# Minibinder mutations against a nucleotidyltransferase domain-containing protein

The target was a nucleotidyltransferase domain-containing protein from Bacillota.

Target sequence: MMKIDLPHRVIESIKQLGKKYAIQKIILFGSRARGDNSSRSDIDLAIYPSIGFSSKGSFASDIEDLDTLLKIDLVFIDENTDPQLIDTIEKEGVVLYER

Starting minibinder: SRELERYLVARIREKVRRRLRRRRPELGNPENRREFLRELERLIENFSRDYPEYQDVFIRSAREVLRQ

Predicted starting complex, target first:
Amino acid sequence: MMKIDLPHRVIESIKQLGKKYAIQKIILFGSRARGDNSSRSDIDLAIYPSIGFSSKGSFASDIEDLDTLLKIDLVFIDENTDPQLIDTIEKEGVVLYER
Amino acid sequence: SRELERYLVARIREKVRRRLRRRRPELGNPENRREFLRELERLIENFSRDYPEYQDVFIRSAREVLRQ
């Protein structure tokens, strides 16, 4: 089990959606990645799509339907993403899924 | 607390409403309706594992959405 304060069930569901949509990488960031979260903290996910990815809406809808009452905030990473945010994710992020 | 309960009620109602809207066209078939109710039971079991003291709240909230 990863040392992240999330149910294993939820982590596995996120991984399966990464696989279903052929996502390049999914990184957990924010308080749950740092370990300073509360039990009610949102789940912050950075989504690195594959080239030509066009299913953001469907992916977000499937994320919304996961069996968790926690809110999941998605950030789709691309060339226009704030470089400071990229640096934060790279320094504190925990990789949940990578192709 | 009352604030946590209100939050959880809003969250589970949205989860049930989304599933109901998606499945409603097929729920005239009794087998599909039974399968849908089992799906909701599993959903409530998972939420109750995460928030054990709120199981009755989840059951009540789901029933209220289904009556609409």
């Amino acid at each position: 089990m990863m040392k992240i304060d999330l149910p294993h069930r939820v982590i596995e569901s996120i991984k399966q959606l990464g696989k279903k949509y052929a996502i390049q990488k999914i990184i957990l960031f924010g308080s749950r990645a740092r370990g300073d979260n509360s039990s009610r903290s949102d789940i912050d996910l950075a989504i690195y799509p594959s080239i030509g990815f066009s299913s953001k809406g469907s992916f977000a809808s499937d994320i919304e339907d996961l069996d968790t009452l926690l809110k999941i905030d998605l950030v789709f990473i691309d060339e226009n993403t704030d470089p400071q945010l990229i640096d934060t994710i790279e320094k504190e992020g925990v990789v949940l899924y990578e192709r | 607390s009352r604030e946590l309960e209100r939050y959880l009620v809003a969250r589970i109602r949205e989860k049930v409403r989304r599933r109901l809207r998606r499945r409603r066209p097929e729920l005239g078939n009794p087998e599909n309706r039974r399968e849908f109710l089992r799906e909701l039971e599993r959903l409530i079991e998972n939420f109750s594992r995460d928030y054990p003291e709120y199981q009755d709240v989840f059951i009540r909230s789901a029933r209220e959405v289904l009556r609409q």

All structures and binding changes described here were computed predictions, and none was measured in the lab.

## K15R and R18P

In the starting binder's helix 1, Lys15 hydrogen-bonded to the target backbone at Glu64, Leu66 and Thr68, while Arg18 engaged target Ser61, Glu64 and Asp65. Applied to this first reference, K15R with R18P was predicted to disfavor binding strongly. The candidate could not be placed reliably on the target. Proline may have disrupted the helix, although neither mutation was tried alone.

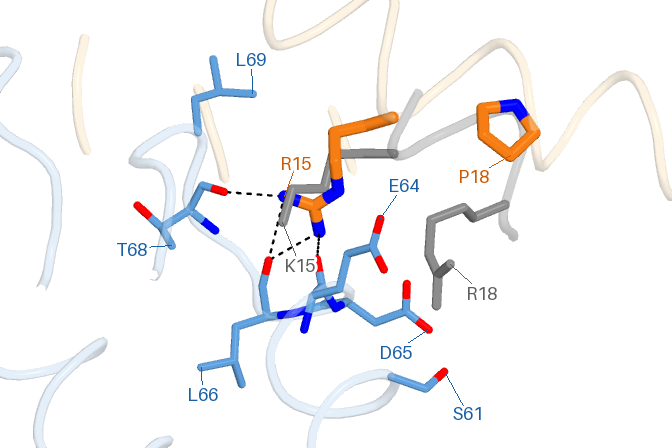
K15R and R18P near target Ser61, Glu64, Asp65 and Leu66, with old side chains gray, new ones orange and target residues blue. The close-ups each come from a single predicted structure, whose polar contacts are dashed; the text follows the consensus of the predictions, so the two can differ.

## Y7W and R22K

Also in helix 1, Tyr7 grazed target Leu69, Leu70 and Lys71, and Arg22 formed a salt bridge with target Asp65. In our computational screen, Y7W with R22K was predicted to strengthen binding, and the candidate became the reference. Trp7 rested against target Arg40, Leu69 and Leu70, while Lys22 kept the salt bridge. The larger ring plausibly covered more surface, but either mutation could have contributed.

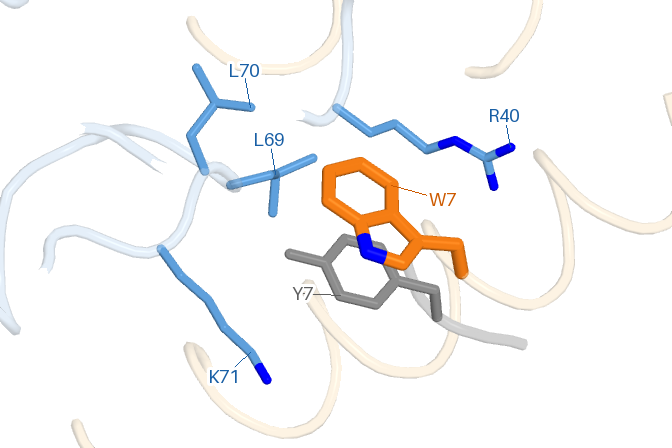
Y7W beside target Arg40, Leu69, Leu70 and Lys71.

## I12L and N46H

Ile12 in helix 1 scarcely reached target Leu69. Asn46 in helix 2 lay against target Arg9 and hydrogen-bonded to target Asp67. Judging by the prediction, I12L with N46H probably left the binder holding the target more tightly, and both were carried forward. Leu12 remained marginal, while His46 kept the old contacts and added a backbone hydrogen bond to target Arg9, a possible source of the gain.

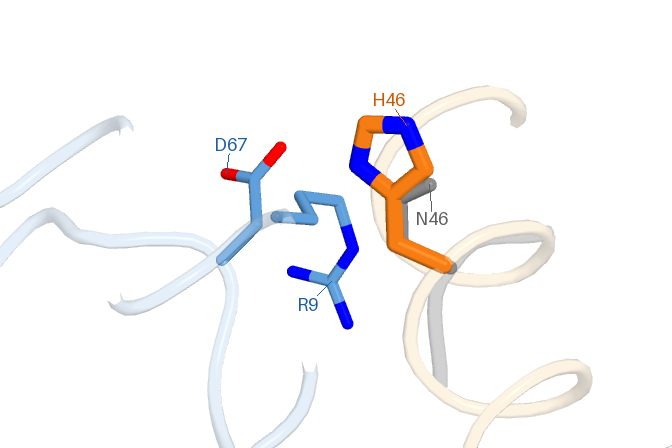
N46H beside target Arg9 and Asp67.

## K22N and D50V

Binder Lys22 bonded to target Ser61 and Asp65, and Asp50 in helix 2 touched target Pro7 and paired with target Arg9. Put simply, K22N with D50V was predicted to make the binder stick far less tightly. No dependable bound arrangement emerged, perhaps because both mutations removed charges that had formed salt bridges.

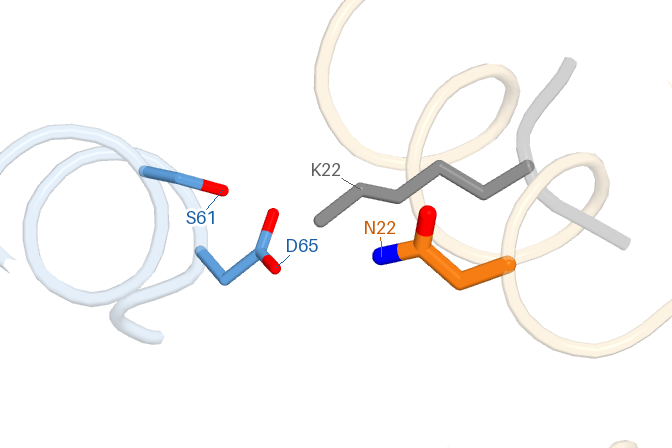
K22N beside target Ser61 and Asp65.

## K15L and F58S

Binder Lys15 still held the target backbone, and Phe58 in helix 3 leaned on target Leu69. When K15L and F58S were introduced, we saw much looser predicted binding. Leu15 touched target Leu69 but could not supply the hydrogen bonds, Ser58 made no lasting contact, and binder Arg18 lost its polar interactions. Either mutation could account for the decline.

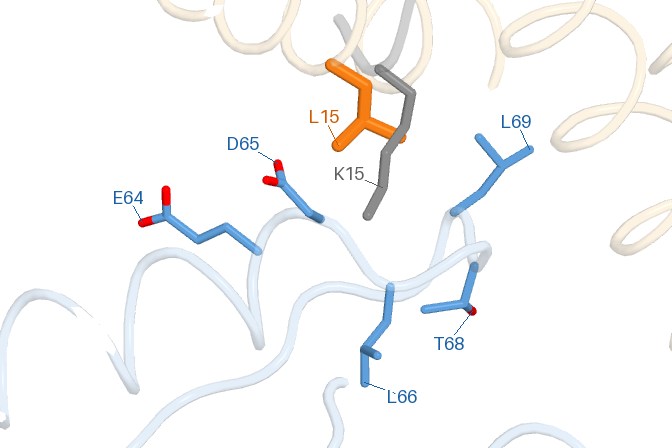
K15L beside target Glu64, Leu66, Thr68 and Leu69.

## R19A and F47Y

Arg19 in helix 1 bonded to the backbone of target Asp65 and formed a salt bridge with target Asp67. Phe47 in helix 2 covered target Asp67, Thr68 and Leu69. Applied to the reference, R19A with F47Y heavily disfavored modelled binding. Ala19 fell out of contact, while Tyr47 covered the same residues as before. Losing the arginine was a likely cost, and the added hydroxyl may have been another.

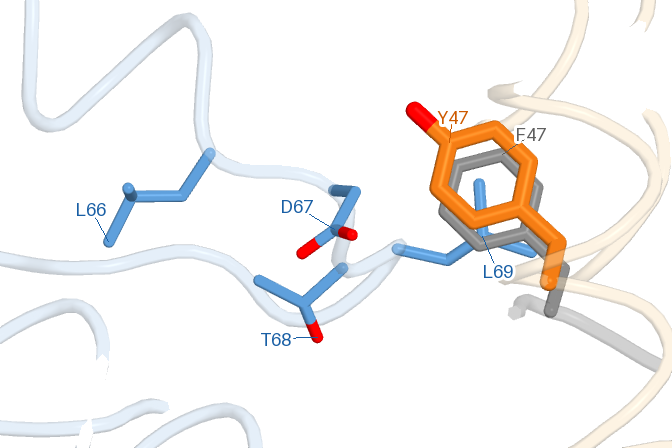
F47Y beside target Asp67, Thr68 and Leu69.

## F47L

This candidate changed only binder Phe47, the ring lying over target Asp67, Thr68 and Leu69. In the screen, F47L was predicted to strengthen binding, and it joined the reference. Leu47 kept target Thr68 and Leu69 but cleared Asp67, and binder Leu8 and Leu12 closed onto target Leu69. The smaller side chain apparently let its neighbors settle around that leucine.

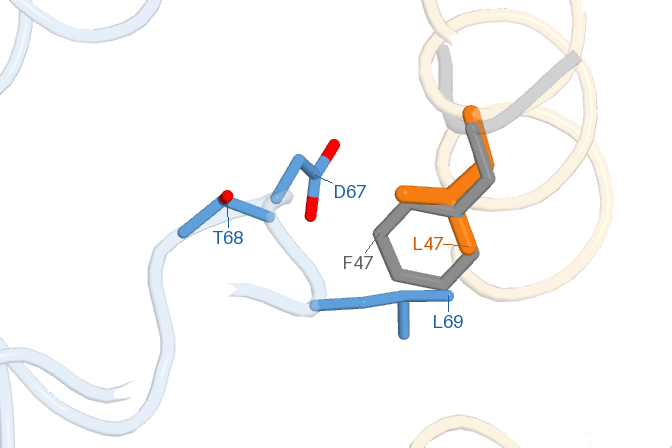
F47L with target Asp67, Thr68 and Leu69.

## L47Y

Binder Leu47 sat against target Thr68 and Leu69. L47Y probably left the binder attached much less tightly, according to the computation. Tyr47 reached target Asp67, and binder Leu8 and Leu12 came away from target Leu69, suggesting that an aromatic ring crowded this spot.

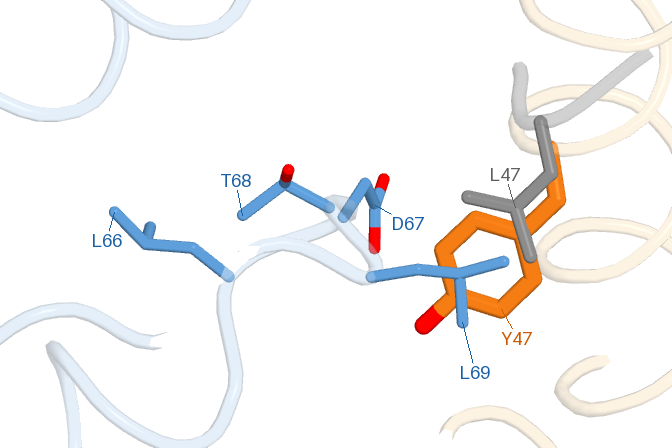
L47Y with target Leu66, Asp67, Thr68 and Leu69.

## L4A

Leu4, near the start of helix 1, only brushed target Arg40. In short, with L4A the binder was expected to stick about as before, and the reference was kept. Ala4 brushed the same residue, so the leucine had probably contributed little.

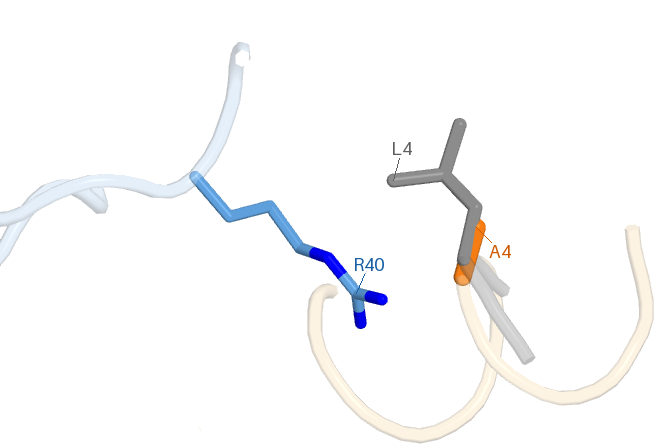
L4A near target Arg40.

## Y51F

Tyr51, in the binder loop after helix 2, lightly touched target Leu69 and Leu70. Introducing Y51F gave looser predicted binding. Phe51 had no persistent target contact, and binder Arg49 came close to the similarly charged target Arg9. That repulsion may have mattered, but the contacts did not clearly explain the loss.

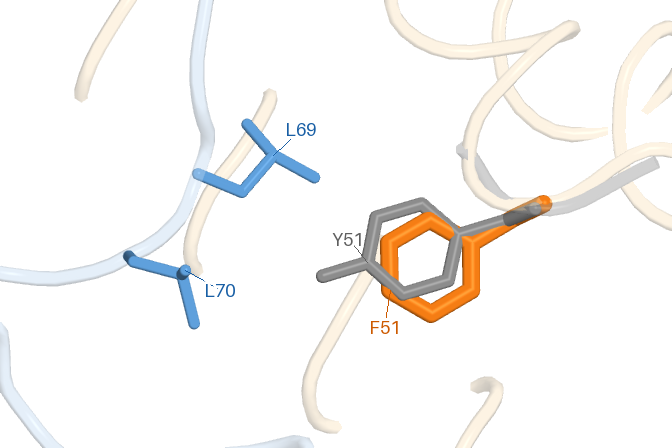
Y51F near target Leu69 and Leu70.

## R11D and R18H

In helix 1, Arg11 lay on target Leu69 and bonded to its backbone, while Arg18 lay on target Glu64 and paired with target Asp65. Applied to the reference, R11D with R18H was computed to disfavor binding sharply. Asp11 lost the backbone bond, and His18 gave up the salt bridge for a hydrogen bond to target Glu64. Less positive charge probably suited this acidic stretch poorly.

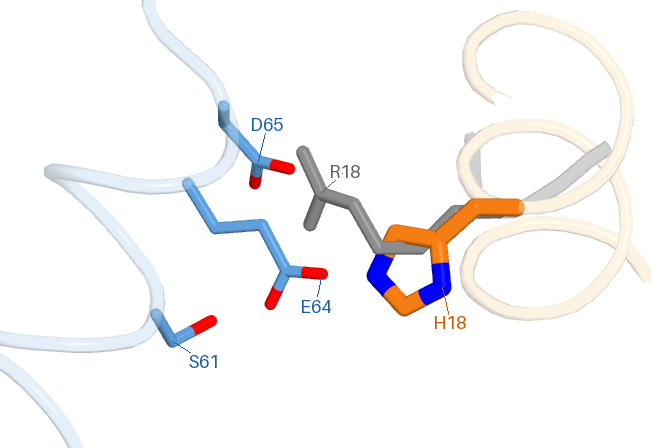
R18H beside target Ser61, Glu64 and Asp65.

## L8I and R42Y

Leu8 in helix 1 contacted target Leu69, and Arg42 in helix 2 skimmed target Asp67. Our screen predicted that L8I with R42Y would leave binding essentially unchanged, and neither was retained. Each new residue made much the same contact as its predecessor, suggesting some tolerance at both positions.

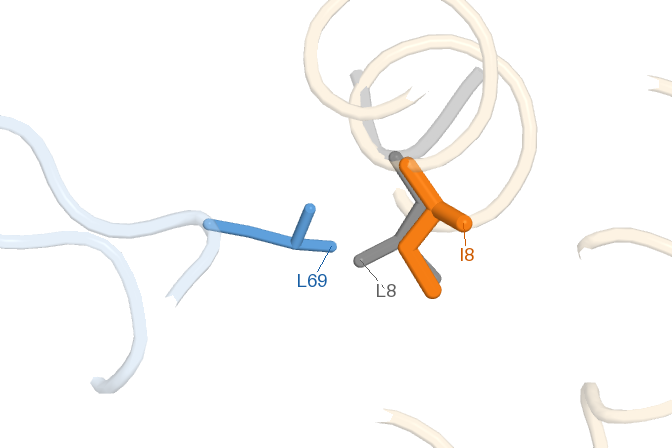
L8I beside target Leu69.

## L4K and L12V

Binder Leu4 sat at the fringe of target Arg40, and binder Leu12 rested on target Leu69. As modelled, L4K with L12V probably left the binder holding about as tightly, so the reference stood. Lys4 stayed peripheral, and Val12 hardly reached target Leu69. Binder Trp7 and Tyr51 moved onto that leucine as Leu8 left it, perhaps compensating.

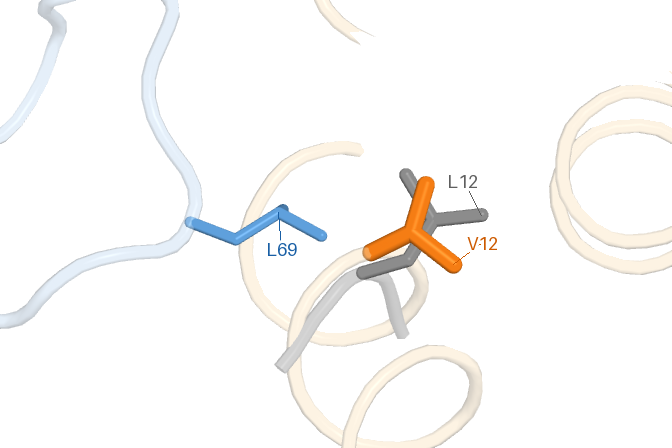
L12V beside target Leu69.

## W7Y and L47F

Binder Trp7 lay against target Arg40 and Leu70, and binder Leu47 against target Thr68 and Leu69. Put simply, the reversions W7Y and L47F made the modelled binder stick far less tightly. Tyr7 lost target Leu70, and Phe47 again pressed on target Asp67. Phenylalanine had already fared worse than leucine here, and the smaller ring at position 7 may have added to the cost.

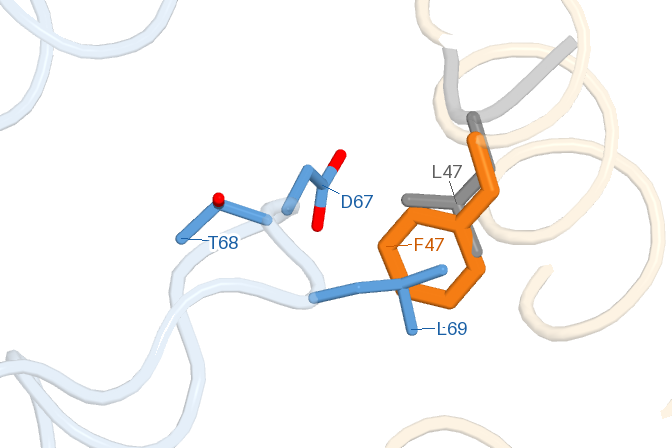
L47F beside target Asp67, Thr68 and Leu69.

## E41D and V57R

Neither Glu41 in helix 2 nor Val57 in helix 3 made regular contact with the target. With E41D and V57R introduced, predicted binding held about steady, and the reference was unchanged. The replacements also stayed off the interface, which likely explained the indifference.

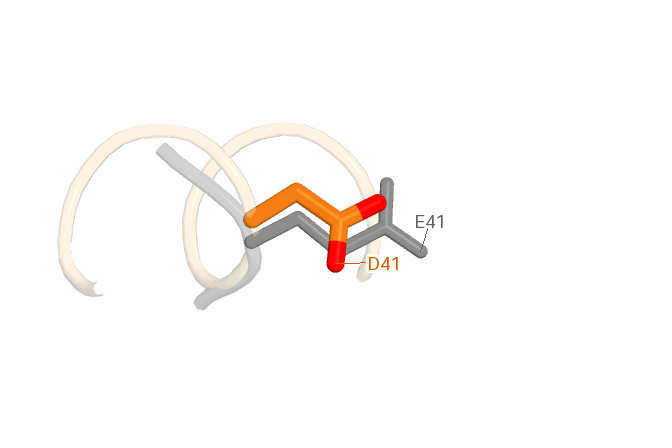
E41D, with no target residue close enough to draw.

## R19E

Binder Arg19 linked the backbone of target Asp65 with the side chain of target Asp67. Applied to the reference, R19E strongly disfavored predicted binding. Glu19 lost these interactions and put a negative charge near target Asp65, and binder Arg18 lost its salt bridge too. Repulsion probably compounded the missing bonds.

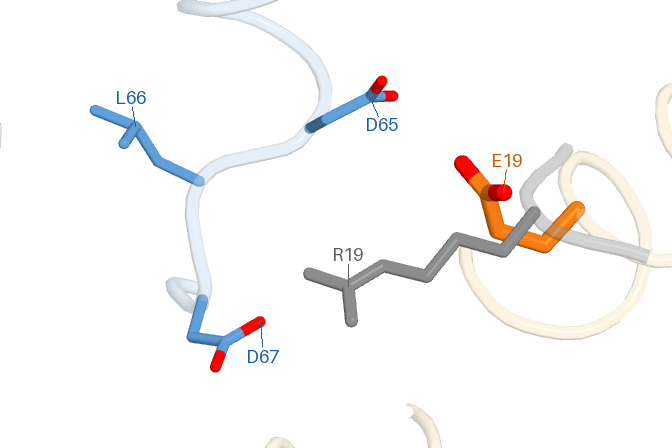
R19E beside target Asp65, Leu66 and Asp67.

## R42S and L47F

In helix 2, Arg42 made glancing contact with target Asp67, and Leu47 met target Thr68 and Leu69. In the screen, R42S with L47F was predicted to weaken binding. Ser42 lost touch, Phe47 extended to target Asp67, and binder Leu8 and Leu12 withdrew from target Leu69. This fitted the crowding inferred earlier, though a contribution from R42S could not be excluded.

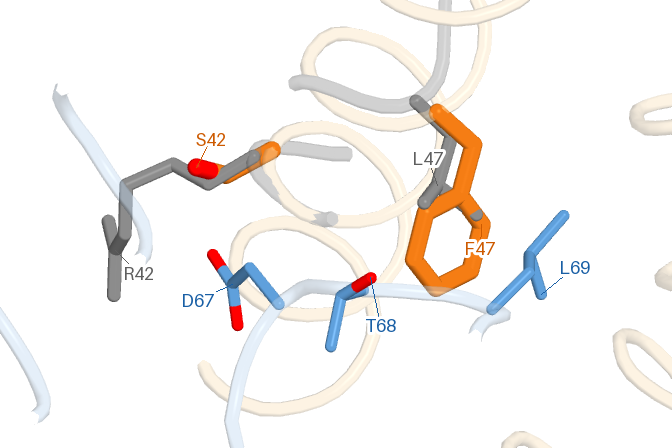
L47F and R42S near target Asp67, Thr68 and Leu69.

## E3Q and L43K

Glu3 in helix 1 just reached target Arg40, and Leu43 in helix 2 rested on target Asp67. By the prediction, E3Q with L43K probably left the binder gripping much less tightly. Gln3 stayed marginal. Lys43 gained a salt bridge to target Asp67, but binder His46 and Asp50 lost their packing against target Arg9 and Pro7, respectively. The new charge pair may not have repaid the cost of partly burying a lysine.

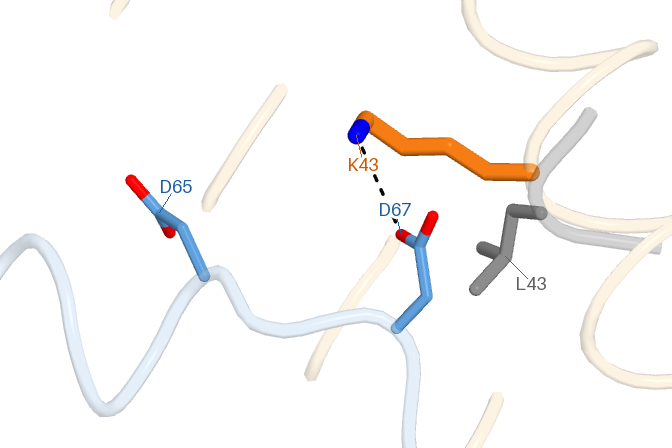
L43K beside target Asp65 and Asp67.

## W7Y and K22R

Binder Trp7 covered target Arg40 and Leu70, while binder Lys22 bonded to target Ser61 and Asp65. Simply put, W7Y with K22R was expected to make the binder stick less tightly. Tyr7 only grazed the target, and Arg22 kept the salt bridge but lost the hydrogen bond to target Ser61. Either loss could have mattered.

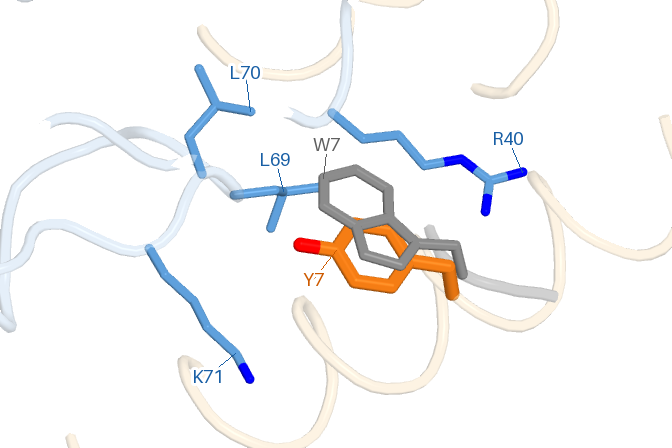
W7Y beside target Arg40, Leu69, Leu70 and Lys71.

## Y7W, I12L, R22K, N46H and F47L together

The best design was the reference established by F47L. It carried these five mutations, had a confidently modelled interface and was predicted to bind far better than the start.

Final sequence: SRELERWLVARLREKVRRRLRKRRPELGNPENRREFLRELERLIEHLSRDYPEYQDVFIRSAREVLRQ

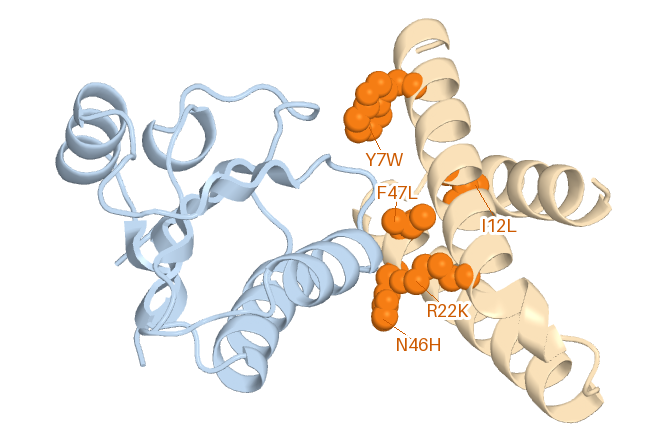
The final complex, with the target pale blue, the binder pale orange and side chains that differ from the start as orange spheres.

## What the target wants from a binder

The predictions favored a positively charged face on helix 1. Lys15 bonded to the target backbone, Arg18 and Lys22 paired with target Asp65, Arg19 paired with target Asp67, and Arg11 held the backbone of target Leu69. Of these, only Arg19 was tested alone. On helix 2, His46 and acidic Asp50 complemented target Asp67 and Arg9.

They also favored a snug hydrophobic cluster around target Leu69, built from binder Leu8, Leu12, Leu47 and Phe58 and flanked by Trp7 and Leu43. The clearest preference was for leucine over phenylalanine or tyrosine at position 47. Tryptophan at position 7 accompanied better outcomes but was never isolated. Binder positions 4, 41 and 57 appeared permissive, and 8 and 12 accepted similar aliphatic residues.

The single mutations argued against an aromatic ring at binder position 47, an acid at 19 and removal of the Tyr51 hydroxyl. Less directly, the paired mutations argued against proline within helix 1, lysine at 43 and stripping away the interface's charged side chains.